# Designing a minibinder against a bacterial DUF3291 domain-containing protein

Target sequence: MEFHLAQINIGKMLAPIDSSVMAEFVANLDRINALAENSEGFVWRLKDDSNNATTIKVYNDDLIIVNMSVWEHPDYLFQYVYQSAHVEIFKRRKEWFERMSEMHMVLWYVPAGHKPSVNEAVEKLNFLRNNGETPLAFTFRKRFTAEEAASYNV

Starting binder sequence: MDEFNELLLKLVDYLDDGKDPEEGARLVAKVAKAAGNPYQLRGLVILAKYAKIDPEAVRPYLSEEEFEEFRRAWEER

Predicted complex (target, then binder):
Amino acid sequence: MEFHLAQINIGKMLAPIDSSVMAEFVANLDRINALAENSEGFVWRLKDDSNNATTIKVYNDDLIIVNMSVWEHPDYLFQYVYQSAHVEIFKRRKEWFERMSEMHMVLWYVPAGHKPSVNEAVEKLNFLRNNGETPLAFTFRKRFTAEEAASYNV
Amino acid sequence: MDEFNELLLKLVDYLDDGKDPEEGARLVAKVAKAAGNPYQLRGLVILAKYAKIDPEAVRPYLSEEEFEEFRRAWEER
């Protein structure tokens, strides 16, 4: 069975999405999302009719924004996150988002063609927070293969 | 355990917490030595540019041939 890599990250904005504080982050969304879509190994990203995920509510908190995407393999996501123009926005994240005390990003494998729901992703993030990195939910600091995930006993 | 990826993540940590420019240059050199292909080297260069690393500061930590390859990647964009 072919597997793809899913990821979600969450951020708590310092101010409402339409504030002057967030304006430069918002101004870059189309460019950064287009960069992901044109990256090798990109499969899918969560978005609404506005071509982004800024209106998708999670945790009943208007200041929480999510980013969720699916890639053919973790290496492609790693390249996008750390080795592309995305780094400019990543480096500046403290200008727009609060420092979070809990893990706020998780990776997991899904069957090819599966588009994860936000609820699925939140369950994976909670699993990571409760258990640390395992083949079922992990980070780039400790990776696993799709085979390890498929054979892992909880 | 890809050595290149582990070293690159240390450079990412340097972006957040690093204060010593020489430490940054040494990390860049280690990542460059671990790069096994041109795509990895290009990715390192992109990150190093955003980290504001002086490419000439990397020179002492690489052989002449290694530095020429690194510098060509730096100039290529």
């Amino acid at each position: 069975m072919e597997f793809h890599l899913a990821q979600i990250n969450i951020g708590k904005m310092l101010a409402p999405i339409d504030s002057s504080v967030m304006a430069e982050f918002v101004a870059n969304l189309d460019r950064i999302n287009a960069l992901a879509e044109n990256s090798e190994g990109f499969v899918w990203r969560l978005k609404d009719d506005s071509n982004n995920a800024t209106t998708i509510k999670v945790y009943n908190d208007d200041l929480i924004i999510v980013n969720m995407s699916v890639w053919e393999h973790p290496d492609y996501l790693f390249q996008y996150v750390y080795q592309s123009a995305h780094v400019e926005i990543f480096k500046r994240r403290k200008e727009w988002f609060e420092r979070m005390s809990e893990m706020h990003m998780v990776l997991w494998y899904v069957p090819a063609g599966h588009k994860p729901s936000v609820n699925e992703a939140v369950e994976k993030l909670n699993f990571l927070r409760n258990n640390g990195e395992t083949p079922l939910a992990f980070t780039f600091r400790k990776r696993f293969t799709a085979e390890e995930a498929a054979s892992y006993n909880v | 355990m890809d050595e290149f990826n582990e070293l690159l993540l240390k450079l990412v940590d340097y972006l957040d917490d690093g204060k010593d420019p020489e430490e940054g240059a040494r990390l860049v050199a280690k990542v460059a030595k671990a790069a096994g292909n041109p795509y990895q080297l290009r990715g390192l260069v992109i990150l190093a540019k955003y980290a504001k690393i002086d490419p000439e500061a990397v020179r002492p930590y690489l052989s002449e041939e290694e530095f020429e390859e690194f510098r060509r990647a730096w100039e290529e964009r």

All structures and binding outcomes here are computed predictions, untested by experiment.

## Helix 1 and the target's aromatic patch

Do L9A and K52A raise binding over the starting design?

Prediction: They don't; they lower it sharply, and no reliable pose emerges. Binder Leu9, in helix 1, rests against target Phe78, Tyr82, Phe140 and Arg141, while loop residue Lys52 only grazes target Lys91. Alanine probably leaves the aromatic patch underfilled, though the changes are not tested separately. The starting design remains the current lead.

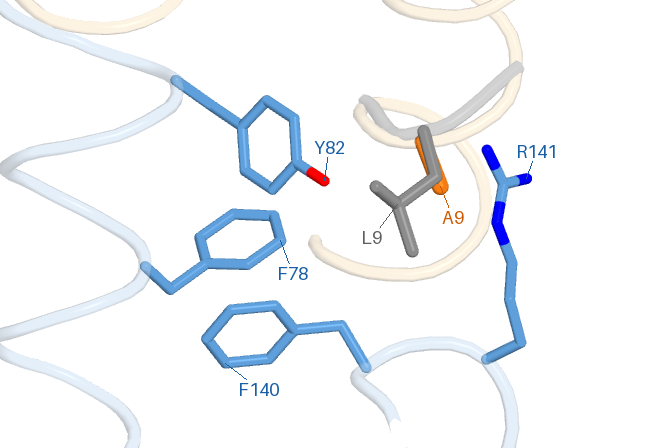
L9A laid onto the earlier pose, with the old side chain gray, the new one orange, and target Phe78, Tyr82, Phe140 and Arg141 blue. Here and below, any dashes link polar atoms that lie close in one sampled model; the text counts only contacts that most of the models share.

Could D13W and G43T give the binder a tighter hold?

Prediction: No, a far looser hold, with no convincing placement. Binder Asp13 forms a salt bridge with target Arg141, which tryptophan cannot preserve. Gly43, in binder helix 3, just brushes target Gln83, where threonine may be short of room.

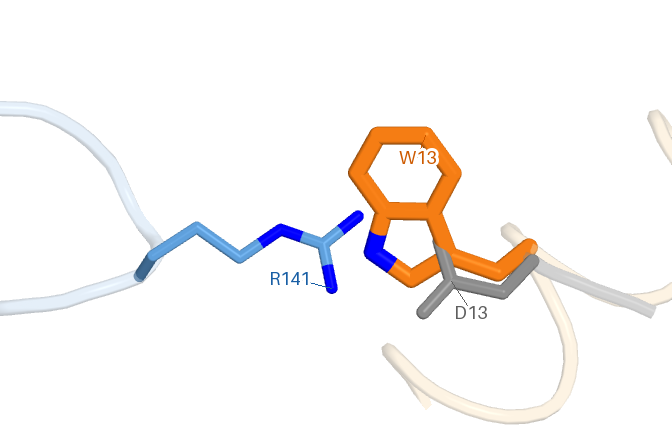
D13W laid onto the earlier pose beside target Arg141.

Would L9D and D16S likely compromise the binder's hold?

Prediction: Yes, severely, leaving its position uncertain. Aspartate puts a charge where binder Leu9 meets the target's aromatic rings, and serine cannot keep the salt bridge from binder Asp16 to target Arg93. Either could be costly.

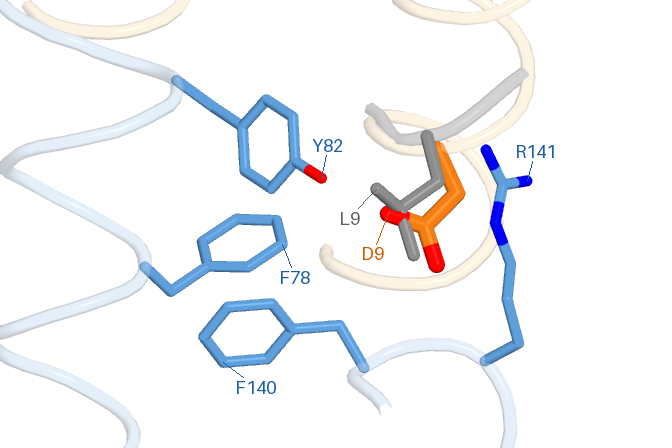
L9D laid onto the earlier pose among target Phe78, Tyr82, Phe140 and Arg141.

Do V12A and L27I strengthen binding?

Prediction: They don't; it falls steeply, and the design finds no dependable fit. Binder Val12 nestles against target Tyr82 and Phe90, whereas Leu27, in binder helix 2, has no lasting target contact. Alanine may cover those rings too poorly, although isoleucine could also disturb the binder's fold.

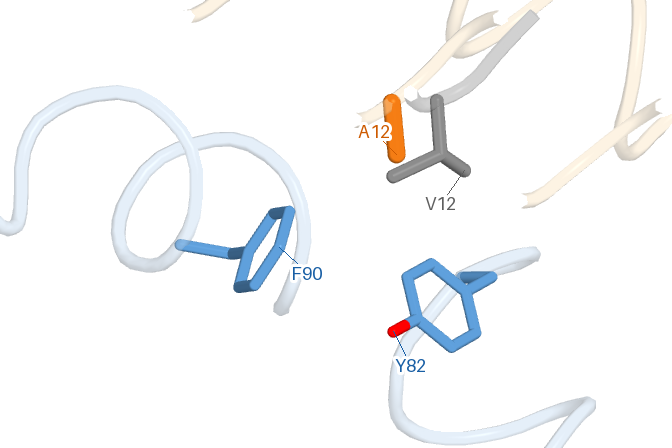
V12A beside target Tyr82 and Phe90.

## Along helices 1 and 3

Could N5W and L47P tighten the hold?

Prediction: No, they loosen it greatly, with no trustworthy pose. In the current lead, binder Asn5 lies against target Phe78, and binder Leu47 against target Val87. Proline lacks the backbone hydrogen that a helix needs and may distort helix 3, while tryptophan may crowd its neighbours.

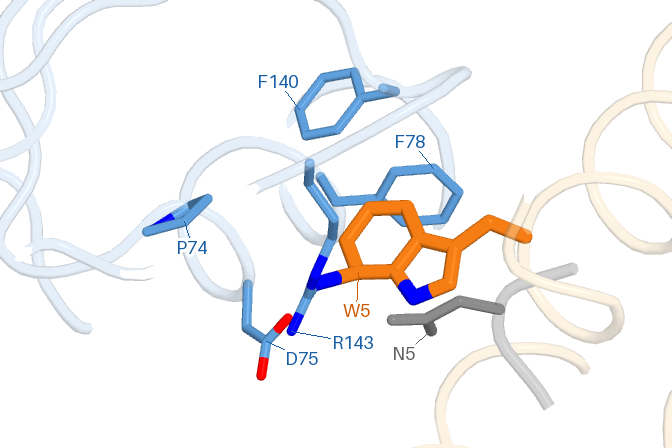
N5W near target Asp75, Phe78, Phe140 and Arg143.

Would N5Q and L47M likely weaken the hold?

Prediction: Unlikely; the hold would probably tighten. Binder Gln5 keeps the contact with target Phe78 and adds hydrogen bonds to target Asp75 and Arg143, plausibly because glutamine reaches farther than asparagine. The binder's flexible Met47 touches target Tyr82 as well as Val87, though its Ile46 leaves target Gln83. Both changes are carried forward in what is now the current lead.

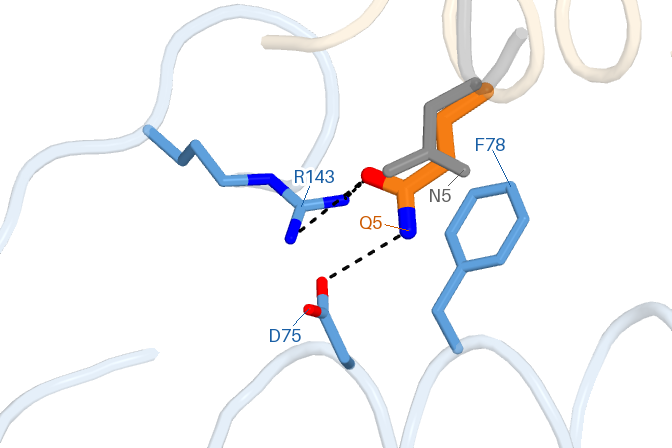
N5Q with target Asp75, Phe78 and Arg143.

Do D16E and Y50K raise binding?

Prediction: They don't; it drops far below the current lead's, and docking becomes unreliable. Binder Asp16 pairs with target Arg93 and has a backbone hydrogen bond with target Lys94. Binder Tyr50 lies on target Val87 and Glu88, with a backbone hydrogen bond to Lys91. Glutamate keeps the charge but may misplace it, and lysine lacks tyrosine's broad packing face.

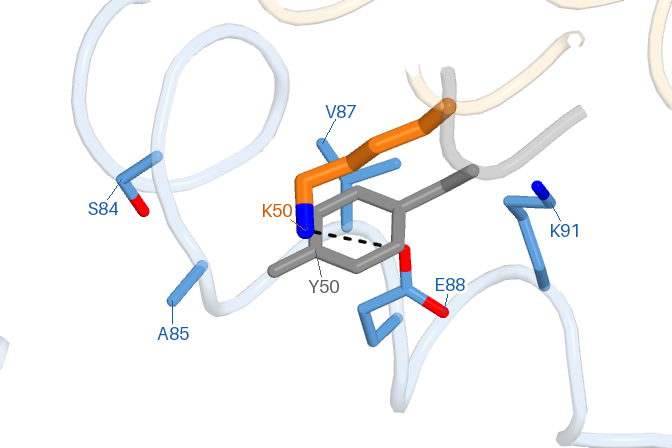
Y50K near target Val87, Glu88 and Lys91.

Could F4N and Y50F give a firmer grip?

Prediction: No, a much looser one. Binder Phe4 leans on target Gln83, which the smaller asparagine hardly reaches. Binder Phe50 rests on target Lys91, without tyrosine's contacts to Val87 and Glu88 or the backbone hydrogen bond. Reduced packing at both sites may explain the decline.

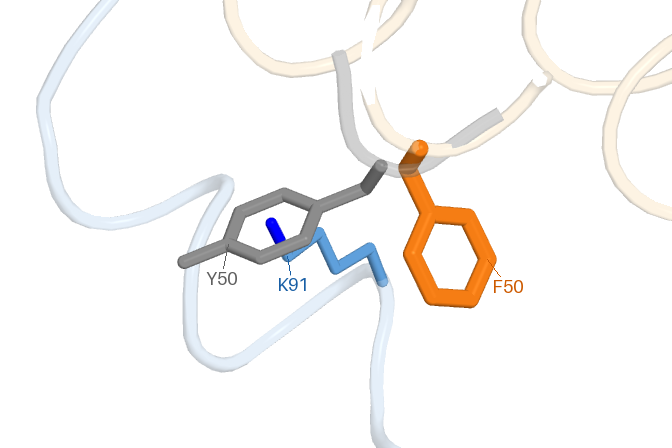
Y50F beside target Lys91, with the old binder laid onto the new pose.

Would L9V and D16Y likely compromise the hold?

Prediction: Yes, badly, and no credible complex forms. Valine is hydrophobic but shorter than binder Leu9, so it may fail to span the target's aromatic patch. Tyrosine at binder position 16 removes the charge that pairs with target Arg93.

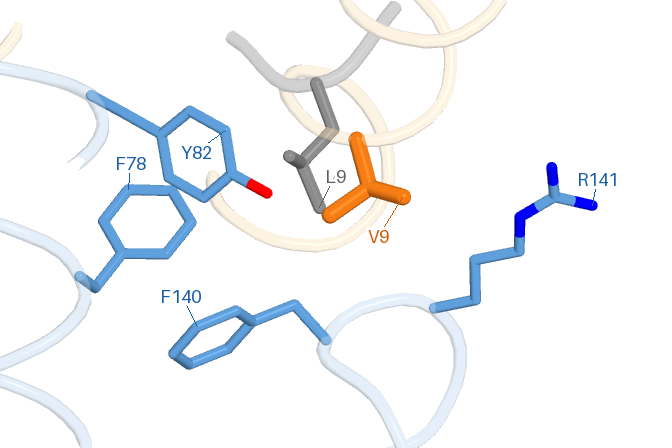
L9V among target Phe78, Tyr82, Phe140 and Arg141.

## Helix 2, the loops and helix 1

Do A32V and N37H increase binding?

Prediction: They do. Neither binder position, in helix 2 and a loop respectively, touches the target steadily before or after. Elsewhere, binder Leu8 trades target Gln83 for Tyr82, and binder Ile46 takes over target Val87 and Glu88 from Tyr50. Direct contacts do not explain the gain; the helices may settle differently. Both changes join the current lead.

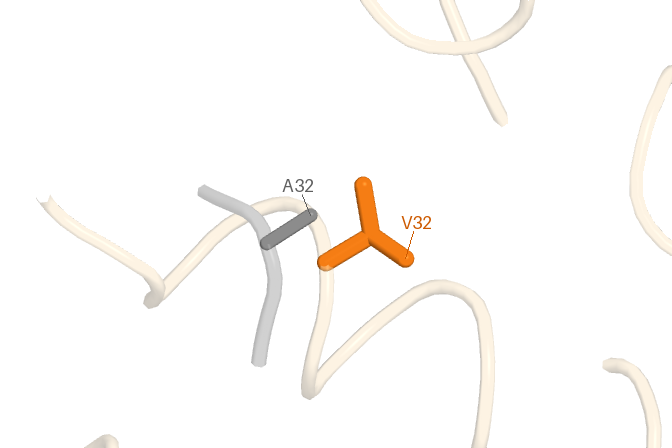
A32V, with no target residue near enough to draw.

Could M1S and F4W tighten the hold?

Prediction: No, it becomes far looser. Binder Met1 lies against target Arg143, which serine only skims. Binder Trp4 keeps phenylalanine's contact with target Gln83 and adds Phe78, but binder Leu8 loses target Tyr82. The larger ring may unsettle nearby packing, or the lost methionine may matter more.

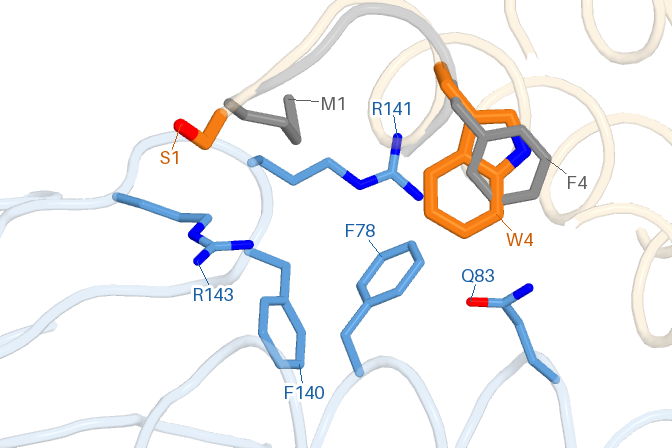
F4W and M1S near target Phe78, Gln83 and Arg143.

Would L9D and D17E likely loosen the grip?

Prediction: Yes, drastically, with no settled pose. Binder Asp17 forms a salt bridge with target Arg99, which glutamate could in principle retain. Burying a charge in place of binder Leu9 seems the likelier problem, since the target's aromatic rings offer little to offset it.

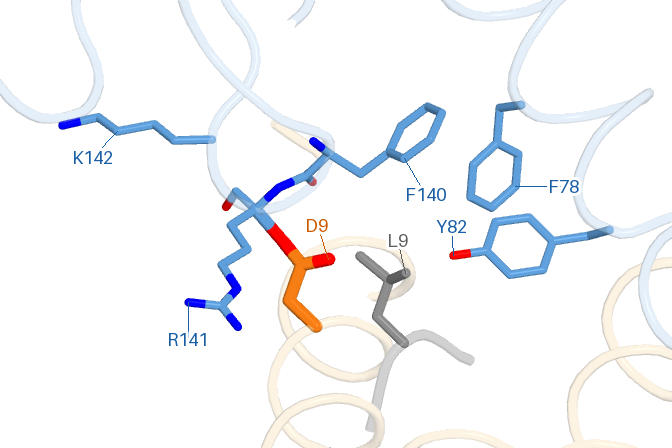
L9D near target Phe78, Tyr82, Phe140 and Arg141.

## Helix 3 and the charged rim

Do F4Y and Y50W raise binding?

Prediction: They don't; they lower it greatly. Binder Tyr4 keeps its packing on target Gln83 and adds a hydrogen bond. Binder Tyr50, in the current lead, rests on target Lys91 and Arg92 and hydrogen-bonds to Glu95; tryptophan instead meets Val87, Phe90 and Lys91. The binder also loses Leu8's contact with target Tyr82 and Asp17's bridge to target Arg99, suggesting a wider disturbance.

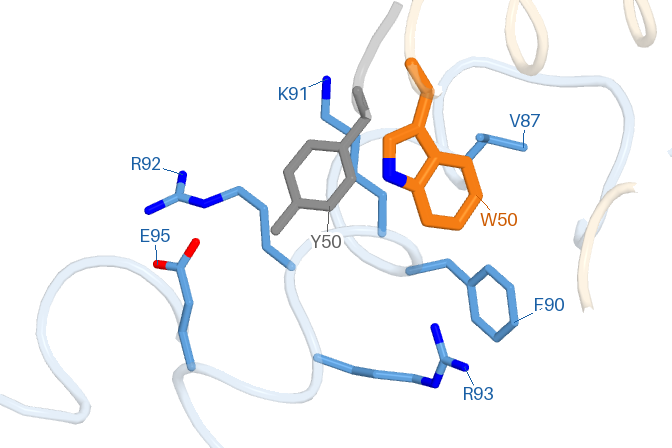
Y50W with target Val87, Phe90, Lys91, Arg92 and Glu95.

Could I46S and Y50R give a tighter hold?

Prediction: No, a far looser hold, in a different pose. Binder Ile46 covers target Val87, Glu88 and Lys91, whereas serine hydrogen-bonds to target Gln83. Binder Arg50 gives up tyrosine's contacts and merely grazes that same glutamine. Helix 3 appears to lose the packing that positions it.

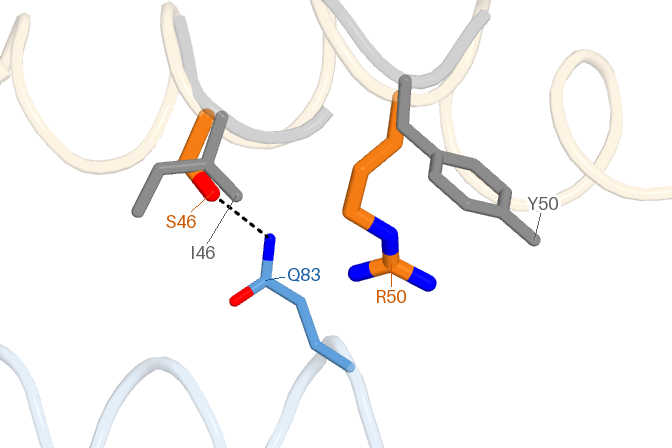
I46S and Y50R near target Gln83, with the old binder laid onto the new pose.

Would L8V and D16N likely compromise the hold?

Prediction: Yes, they would likely weaken it. Binder Val8 still meets target Phe78 and Tyr82. Binder Asn16 keeps the backbone bond with target Lys94, but the salt bridge to Arg93 becomes a hydrogen bond, probably a weaker link. Binder Ile46, Met47 and Tyr50 also shed some packing.

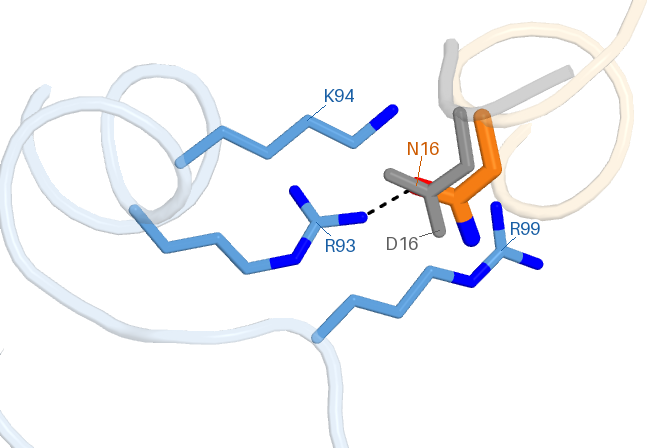
D16N beside target Arg93, Lys94 and Arg99.

Do V31I and I46E improve binding?

Prediction: They do. Binder Glu46 still lies on target Val87 and replaces isoleucine's packing on Lys91 with a salt bridge. It sits near the like-charged target Glu88, but binder Arg42 now pairs with that residue, perhaps easing the repulsion. Binder Leu15 gains target Lys91, while Met47 loses target Tyr82. Binder position 31 has no steady target contact before or after, but could help indirectly. Both changes enter the current lead.

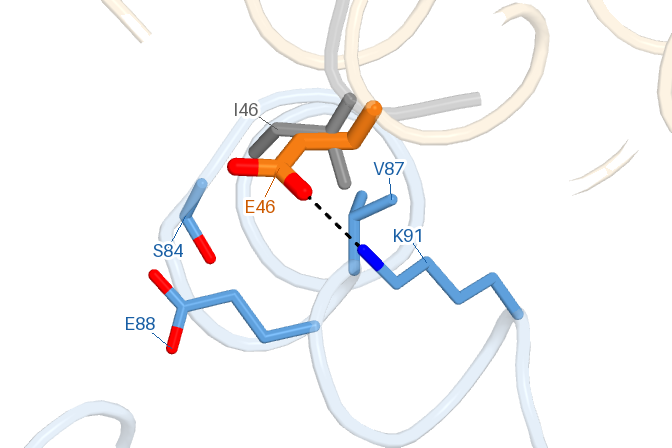
I46E with target Ser84, Val87, Glu88 and Lys91.

Could R42Q and E46I firm up the hold?

Prediction: No, the hold loosens. Binder Gln42 keeps target Ser84 but loses Ala85 and the salt bridge to Glu88. Binder Ile46 regains its earlier packing at the cost of the bridge to target Lys91, and Tyr50 loses its hydrogen bond to target Glu95. This rim seems to prefer complementary charges to packing alone.

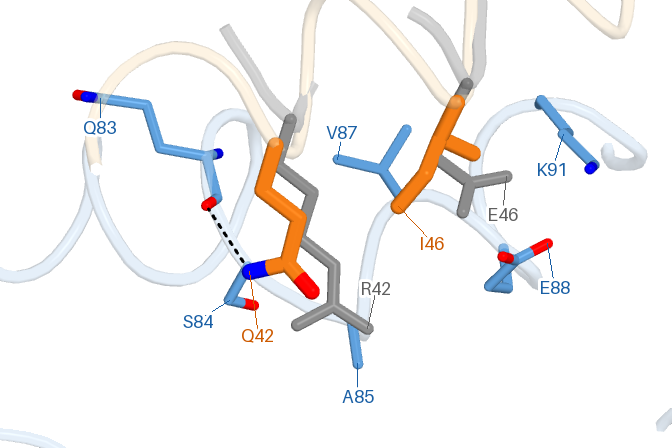
E46I and R42Q near target Ser84, Val87, Glu88 and Lys91.

Would E46Y and Y50L likely undermine the hold?

Prediction: Yes, by a wide margin. Binder Tyr46 moves to target Ser84 and Ala85, which binder Arg42 vacates, and the bridge to target Lys91 disappears. Binder Leu50 contacts target Val87, Glu88 and Lys91 but has no hydroxyl for Glu95. Binder Asp17 also loses target Arg99. New packing apparently cannot replace these polar links.

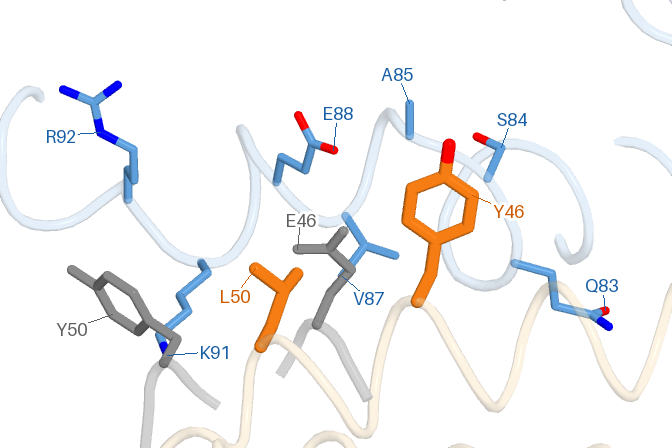
Y50L and E46Y near target Ser84, Ala85, Val87, Glu88 and Lys91.

## The whole interface

The best design carries N5Q, V31I, A32V, N37H, I46E and L47M. Its interface is confidently modelled, and it is predicted to bind far better than the start.

Final binder sequence: MDEFQELLLKLVDYLDDGKDPEEGARLVAKIVKAAGHPYQLRGLVEMAKYAKIDPEAVRPYLSEEEFEEFRRAWEER

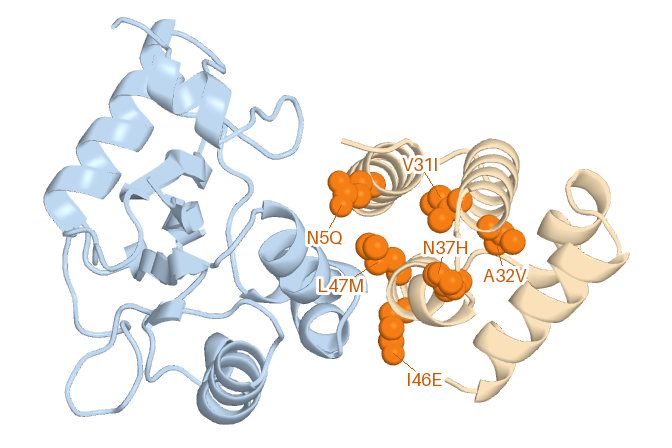
The final complex, with the target pale blue, the binder pale orange and the changed side chains as orange spheres.

The predictions favor a hydrophobic centre on binder helix 1: Leu8, Leu9 and Val12 against the patch formed by target Phe78, Tyr82, Phe90 and Phe140. Beside it, they favor binder Phe4 on target Gln83, and binder Gln5 reaching target Asp75 and Arg143.

Around that centre they favor matched charges, with binder Asp13, Asp16 and Asp17 facing target Arg141, Arg93 and Arg99 respectively. On helix 3, binder Arg42 and Glu46 pair with target Glu88 and Lys91, while binder Tyr50 offers a ring for target Lys91 and Arg92 and a hydroxyl for Glu95.

Because the changes come in pairs, individual preferences remain inferences. On the binder, the predictions argue against shrinking the central hydrophobic residues, putting a charge at position 9, neutralizing the salt bridges, placing proline in helix 3, and replacing Phe4 or Tyr50, even with the other aromatic residues tried.